Student: The target is an HD-GYP domain-containing protein from a Chloroflexota bacterium: MRDKETEGHTQRVTEMTVRVAAAMGIHDAEMAQVRRGALLHDIGKMGVPDSILLKREPLTEDEWIIMRRHPDFAYELLAPIAHLRPALDIPYCHHENWDGSGYPRGLKGEQIPLAARIFAVVDAWDALLSERPYRAAWSEENVREYLRAQSGQRFDPNVVEVFLRMA

The starting design is a 74-residue minibinder: MNKKMIRMLKIVYKILFEDVDDDDDDDEINKLKDEFFKYAKRLLKFYFKYNPDDDDDDAEIEKEVRKEVRKLLR

Co-folded model of the target and the binder:
Amino acid sequence: MRDKETEGHTQRVTEMTVRVAAAMGIHDAEMAQVRRGALLHDIGKMGVPDSILLKREPLTEDEWIIMRRHPDFAYELLAPIAHLRPALDIPYCHHENWDGSGYPRGLKGEQIPLAARIFAVVDAWDALLSERPYRAAWSEENVREYLRAQSGQRFDPNVVEVFLRMA
Amino acid sequence: MNKKMIRMLKIVYKILFEDVDDDDDDDEINKLKDEFFKYAKRLLKFYFKYNPDDDDDDAEIEKEVRKEVRKLLR
């Protein structure tokens, strides 16, 4: 299921995202926004029908079009709310890829907010180490190898370097 | 029971009220309660907009969300 065990995953990823952000110079009020954004990262899935979100088979292309909307949905929900708007970096941008191949906007390199670049690495780490109904957990060494292989493509190389020293 | 919506309500509640202490005045607390209530209404409208196939349970979902909002705001 594409929306499984989200509370435990969210808590672990939020805590690690904050640790990496601190190591990369984020402090104080900015850190509060990073933490909030990590907690809210999947709020846009409220706009994805359960028939898609909970599907046990690969999604069709039309279903992926809808699923890829969840960062835009997060923006729609949170942007009008003054207390929550500053926390949008992760919910809106956490599927952007360092090389510009991501969504929803195709941001590239440092156009992607640092908090979202950090979250992307931490999220992949936790997801691959976690057992899924459909897939066995990866070994830690295989996840490290994956992060290195995707450095400069999916992930910011500097974030990968910092994360792997801390993990 | 909509676990996804309830979880998001709880997260936003914690965010809005995380810095409230015993010394804050009632007007500031009531403003935060109003903001949370507006968020909950917005979340419901959003859910119904993008999940039209579930509209046979709309009244029950709204009732559950309203109940949780009241519980959190006490």

Where do they meet?

Tutor: Two binder helices cover a largely hydrophobic patch that includes the target's Leu40, Ile43, Met46, Phe73, Leu77, Ile81 and Leu84. The target's Arg36, Asp42 and Glu76 offer charged partners. Every structure and binding effect we discuss is computed, not measured.

Student: Should the binder variant p.Leu16Ala + p.Tyr39Glu + p.Phe46Leu bind worse than the starting design?

Tutor: Yes, it is predicted to be far worse. Originally, binder Leu16 touches target His83, Tyr39 meets target Ile43 and Ile81, and Phe46 rests against target Met46, Gly47, Phe73, Glu76 and Leu77. The variant has no reliable pose to inspect. Shrinking two side chains and putting a charge beside hydrophobic residues could all hurt, but their effects can't be separated.

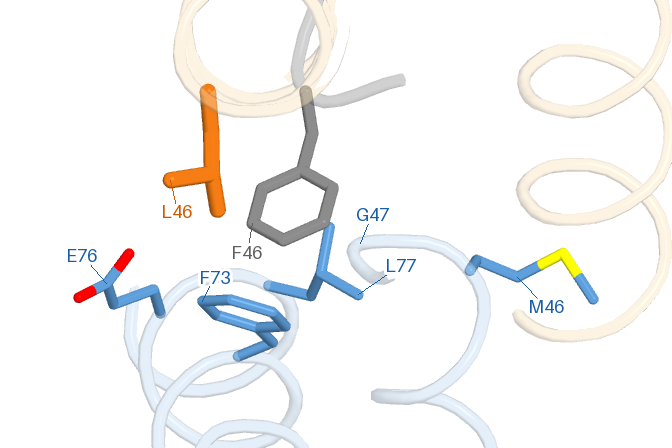
The p.Phe46Leu change near target Met46, Gly47, Phe73, Glu76 and Leu77, with the old side chain gray, the new one orange and target residues blue. In every panel, a dashed line is a polar contact in that particular model; the discussion ignores those that don't recur across predictions.

Student: If we swap in p.Tyr50Ser, does the binder hold on any differently?

Tutor: Yes, its predicted hold is far weaker. Binder Tyr50, on the second helix, lies against target Gly47, Phe73 and Glu76 and hydrogen-bonds to Glu76. Serine makes no lasting contact, and the binder shifts, trading several first-helix contacts for others. A hydroxyl without the ring's reach and surface seems insufficient.

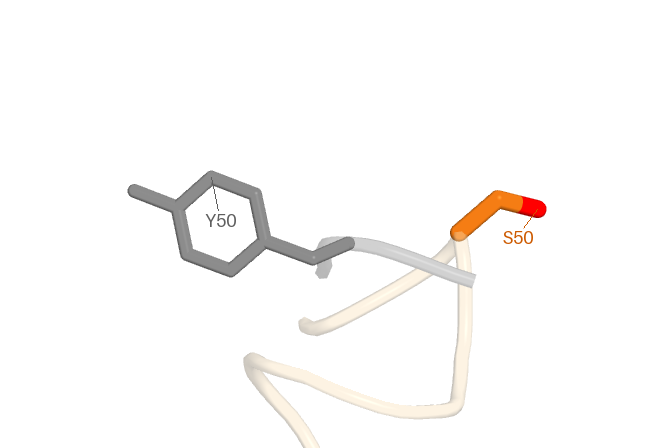
The p.Tyr50Ser change, with the old binder laid onto the new pose and no target residue near enough to draw.

Student: Is p.Arg42Leu a gain, a loss or neutral?

Tutor: A predicted gain, making it the current lead. Binder Arg42, on the second helix, hydrogen-bonds to the backbone of target Glu76 and Leu77. Leucine gives up those bonds but keeps the contacts with target Leu77, Pro80 and Ile81, nonpolar neighbors that probably suit it better. Binder Glu35 and Lys38 also gain hydrogen bonds to the target backbone.

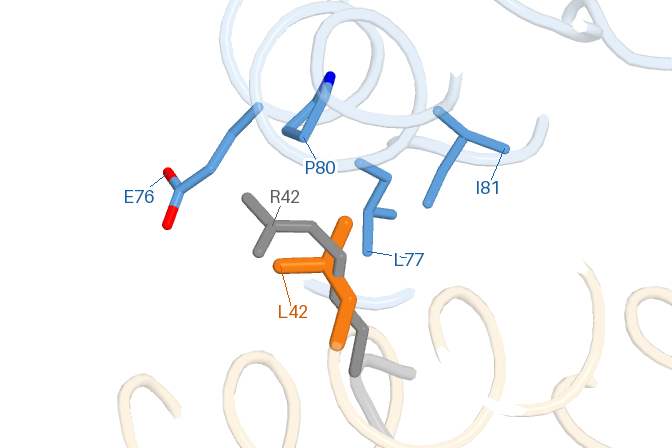
The p.Arg42Leu change beside target Glu76, Leu77, Pro80 and Ile81.

Student: Is p.Met5Leu + p.Val12Met + p.Phe46Val harmful or helpful?

Tutor: Very harmful, according to the prediction. On the first helix, binder residue 5 nearly loses target Met46, and residue 12 moves from target Leu84 to Ile43. Of the ring's partners at binder position 46, valine retains only target Leu77. The new backbone bonds from binder Glu35 and Lys38 disappear too. Losing the ring is a plausible cause, though it isn't isolated.

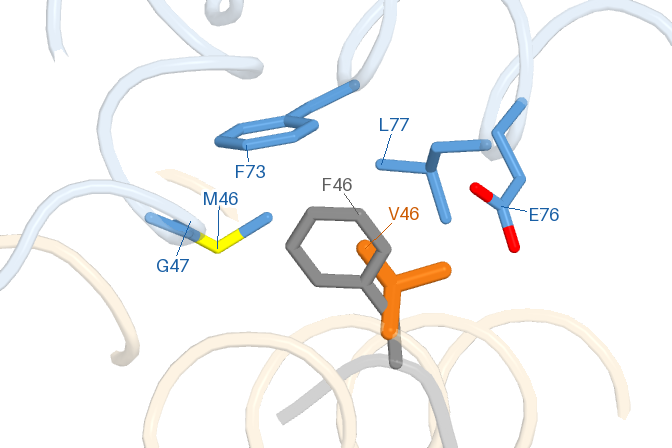
The p.Phe46Val change near target Met46, Gly47, Phe73, Glu76 and Leu77.

Student: Should p.Leu43Ala bind worse than the current lead?

Tutor: No, it should bind better, and it becomes the current lead, keeping Leu42. Binder Leu43, on the second helix, presses against target Met46, whereas alanine only grazes Met46 and Leu77. Binder Asp19 also gains a salt bridge to target Arg36. Perhaps the smaller side chain lets the helices settle more comfortably.

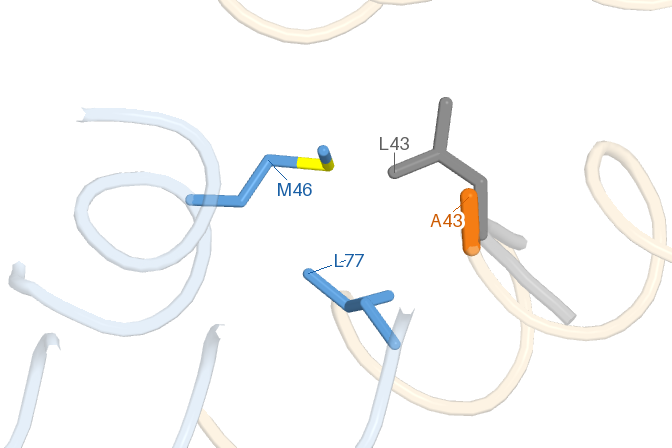
The p.Leu43Ala change beside target Met46 and Leu77.

Student: Does p.Ile15Val alter the binder's hold?

Tutor: Not really; the prediction is about the same, so isoleucine stays. Both branched, nonpolar side chains reach target Arg36 and Leu40 from the first helix. The extra carbon appears dispensable, even though binder Val12 loses touch with target Leu84.

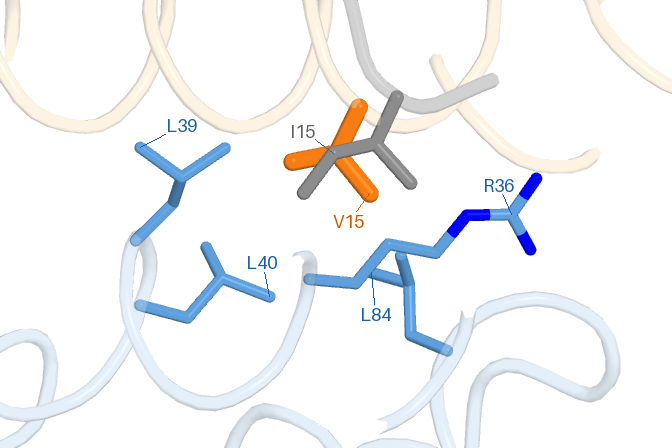
The p.Ile15Val change near target Arg36, Leu39, Leu40 and Leu84.

Student: How would you label p.Asp19Glu?

Tutor: Neutral in predicted binding, so it isn't kept. From this binder loop, either acid forms a salt bridge with target Arg36, which suggests some tolerance for length. A hydrogen bond between binder Glu35 and target His83 appears without evident benefit.

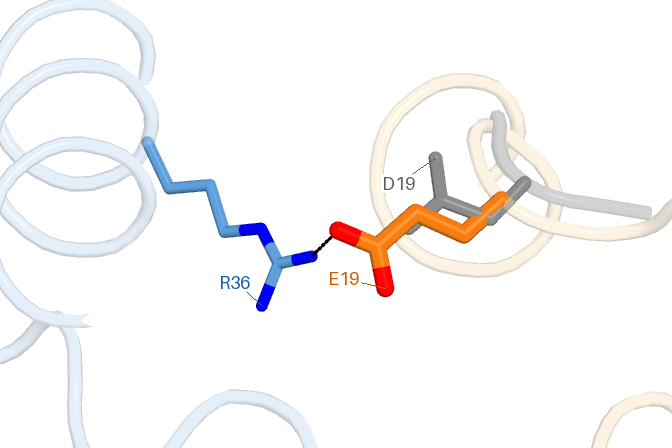
The p.Asp19Glu change beside target Arg36.

Student: Does p.Ala43Val help or harm?

Tutor: It is predicted to harm. Valine restores firm contact with target Met46, while binder Asp19 loses its bridge to target Arg36. Both leucine and valine make more contact here than alanine and fare worse, so I infer that room is limited.

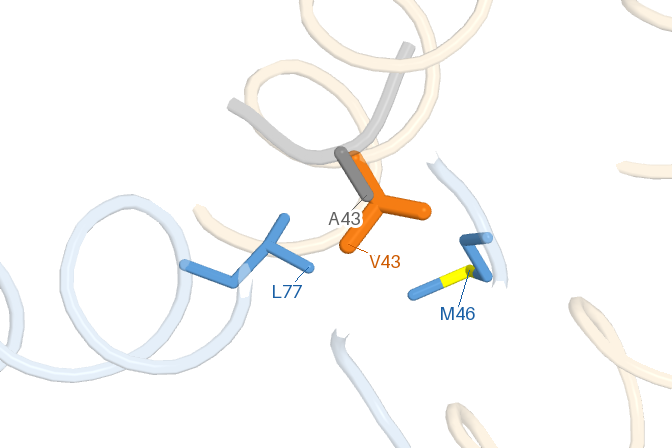
The p.Ala43Val change beside target Met46 and Leu77.

Student: Would you expect p.Asp19Gln to bind worse than the current lead?

Tutor: No, I'd expect about the same, and the lead is unchanged. Uncharged glutamine only brushes target Arg36, where aspartate forms a salt bridge. That bridge therefore seems to add little, and it probably doesn't explain the results at binder position 43.

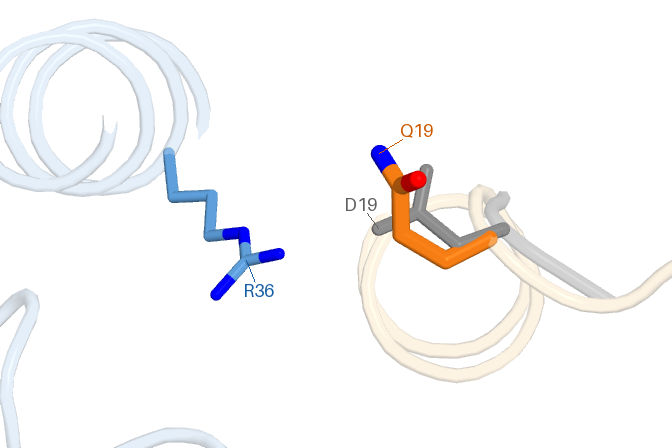
The p.Asp19Gln change beside target Arg36.

Student: With p.Arg7Ile, is the hold any different?

Tutor: Not appreciably in the prediction, so arginine stays. Binder Arg7, on the first helix, hydrogen-bonds to target Thr10 and pairs with target Asp42, while isoleucine finds no stable partner. Such polar contacts may barely repay the cost of displacing water.

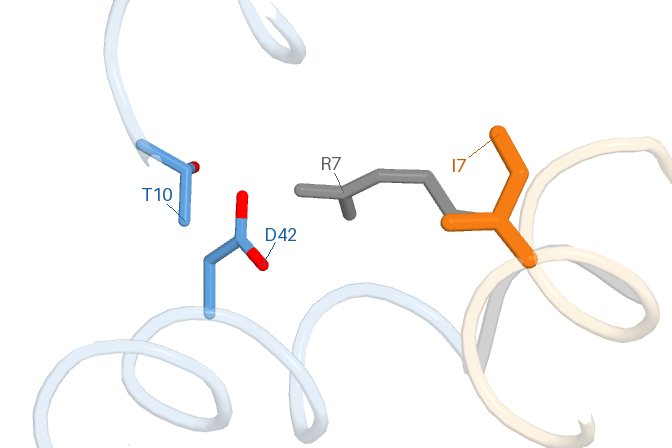
The p.Arg7Ile change near target Thr10 and Asp42.

Student: Gain, loss or neutral for p.Ile15Glu?

Tutor: A predicted loss. Glutamate forms salt bridges with target Arg35 and Arg36, but gives up isoleucine's contact with target Leu40, and binder Asp19 loses its own bridge. Since valine keeps the Leu40 contact and is tolerated, nonpolar cover seems worth more here than charge pairing.

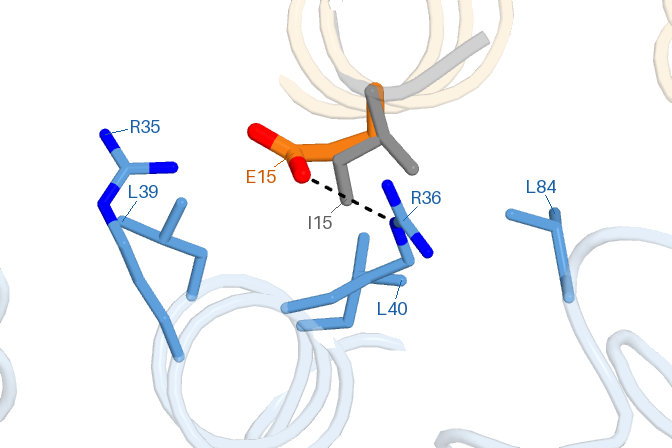
The p.Ile15Glu change near target Arg35, Arg36, Leu39, Leu40 and Leu84.

Student: Is p.Lys4Glu + p.Ala43Leu + p.Tyr50Arg helpful or harmful?

Tutor: Strongly harmful, as modelled. Binder Lys4 bonds to the backbone of target Lys45 and Val48 and pairs with target Asp50; glutamate merely skims target Thr6 and Met46. Leucine returns bulk beside target Met46. Arginine at binder position 50 leaves target Phe73 and Glu76 for the stretch from Met46 to Asp50. Alanine has already outperformed leucine at 43, but the blame here can't be apportioned.

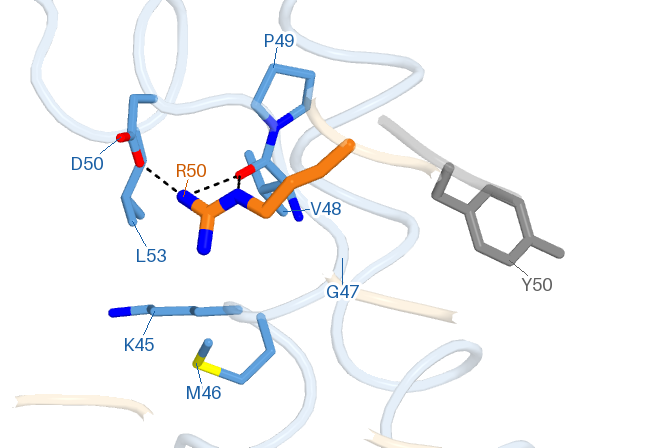
The p.Tyr50Arg change near target Lys45, Met46, Gly47, Val48, Pro49, Asp50 and Leu53.

Student: Should p.Tyr50Ile bind worse than the current lead?

Tutor: Yes, predicted binding is worse. Isoleucine keeps target Gly47 but loses Phe73 and the hydrogen bond to Glu76, and binder Phe46 slips off target Met46. Together with serine, this suggests that neither a small polar group nor plain hydrophobic bulk replaces tyrosine.

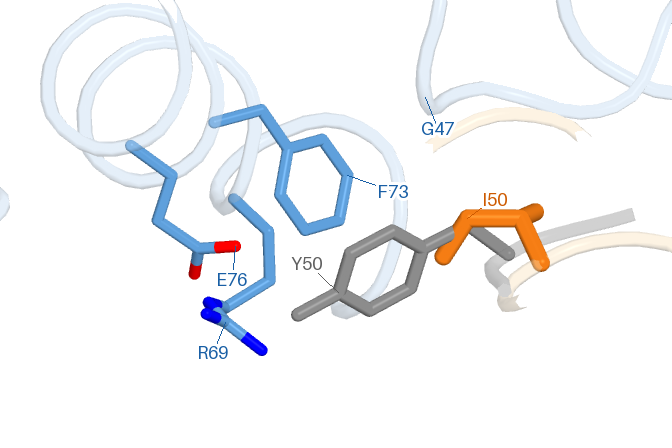
The p.Tyr50Ile change near target Gly47, Arg69, Phe73 and Glu76.

Student: If we introduce p.Met8Gly, does the hold differ?

Tutor: Hardly, by prediction, and the lead stands. Binder Met8, on the first helix, lies against target Ile43 and Met46; glycine scarcely reaches Ile43. Binder Arg7 and Tyr39 also lose target Asp42 and Ile43, respectively. The contacts don't explain why this costs so little.

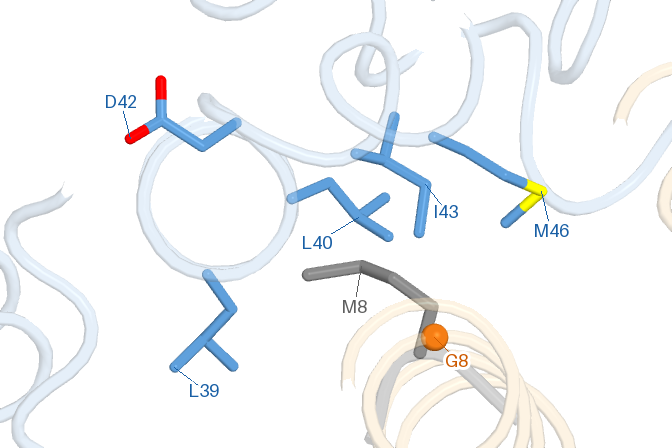
The p.Met8Gly change near target Leu39, Leu40, Asp42, Ile43 and Met46.

Student: What label does p.Lys4Val get?

Tutor: Predicted neutral, so lysine remains. Valine, near the start of the first helix, keeps contact with target Met46 but drops lysine's backbone hydrogen bonds and its bridge to target Asp50. That polar network looks optional, though this doesn't tell us whether glutamate alone would be tolerated.

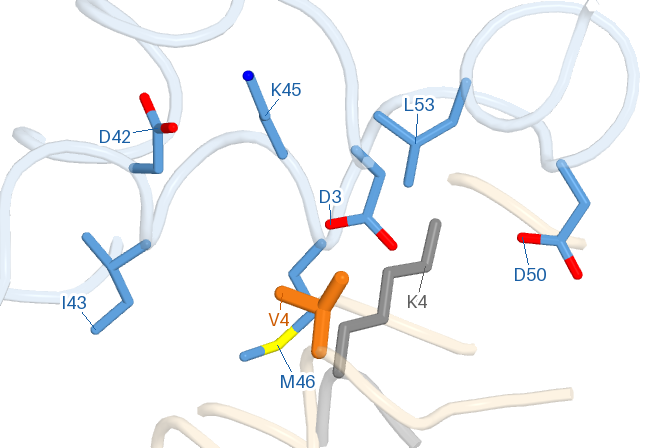
The p.Lys4Val change near target Asp3, Asp42, Ile43, Lys45, Met46, Asp50 and Leu53.

Student: Is p.Met8Tyr + p.Glu35Ala + p.Asn51His harmful or helpful?

Tutor: Helpful, the prediction says, so it becomes the current lead. Binder Tyr8 keeps target Ile43 and exchanges Met46 for Leu40 and Asp42, while binder Arg7 loses its bridge to Asp42. Binder Ala35 rests against target His83, replacing glutamate's contact with Ile81 and its backbone bonds to Ala82 and His83. Binder His51 preserves asparagine's hydrogen bond to the target Met46 backbone. The Tyr8 ring may cover the patch better, but no single change can take the credit.

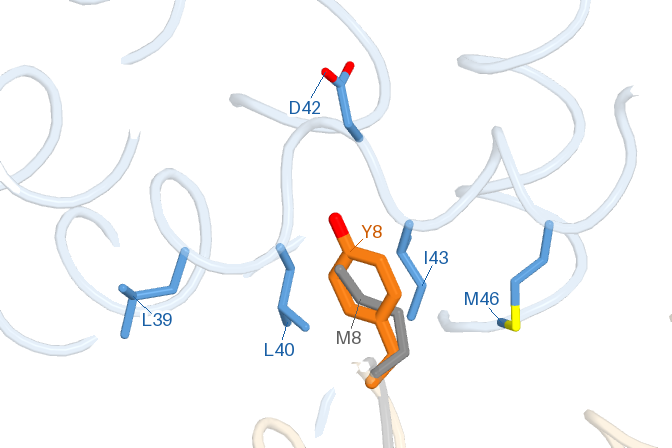
The p.Met8Tyr change near target Leu39, Leu40, Asp42, Ile43 and Met46.

Student: Which design is best overall?

Tutor: That one, carrying p.Met8Tyr + p.Glu35Ala + p.Arg42Leu + p.Leu43Ala + p.Asn51His. It is predicted to bind far better than the start, with a confidently modelled interface. Its sequence is: MNKKMIRYLKIVYKILFEDVDDDDDDDEINKLKDAFFKYAKLALKFYFKYHPDDDDDDAEIEKEVRKEVRKLLR

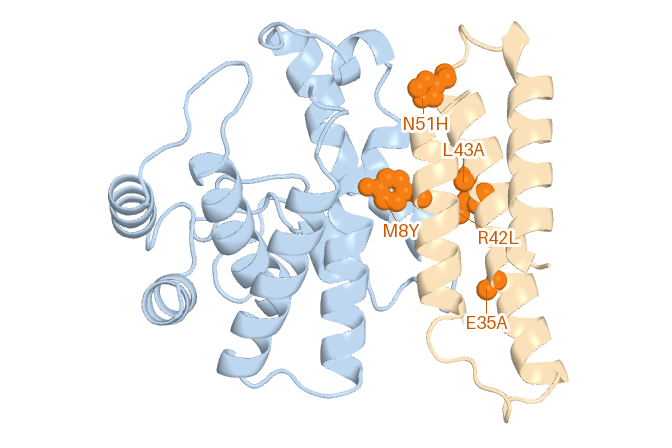
The final complex, with the target pale blue, the binder pale orange and side chains that differ from the start as orange spheres.

Student: So what does this target want from a binder?

Tutor: The predictions favor well-fitted nonpolar and aromatic contacts. On the binder's second helix, they favor tyrosine at 50 for target Phe73 and Glu76, leucine at 42 for target Leu77, Pro80 and Ile81, and little bulk at 43. Phe46 and Tyr39 also look worth keeping for their broad contacts, although they change only in combinations.

On the first helix, they favor isoleucine or valine at 15, against target Leu40. Binder Tyr8, Ala35 and His51 have support only as a set. The polar contacts from binder positions 4, 7 and 19 appear individually expendable.

They argue against removing the ring at binder position 50, crowding position 43, or trading the hydrophobic contact at 15 for salt bridges.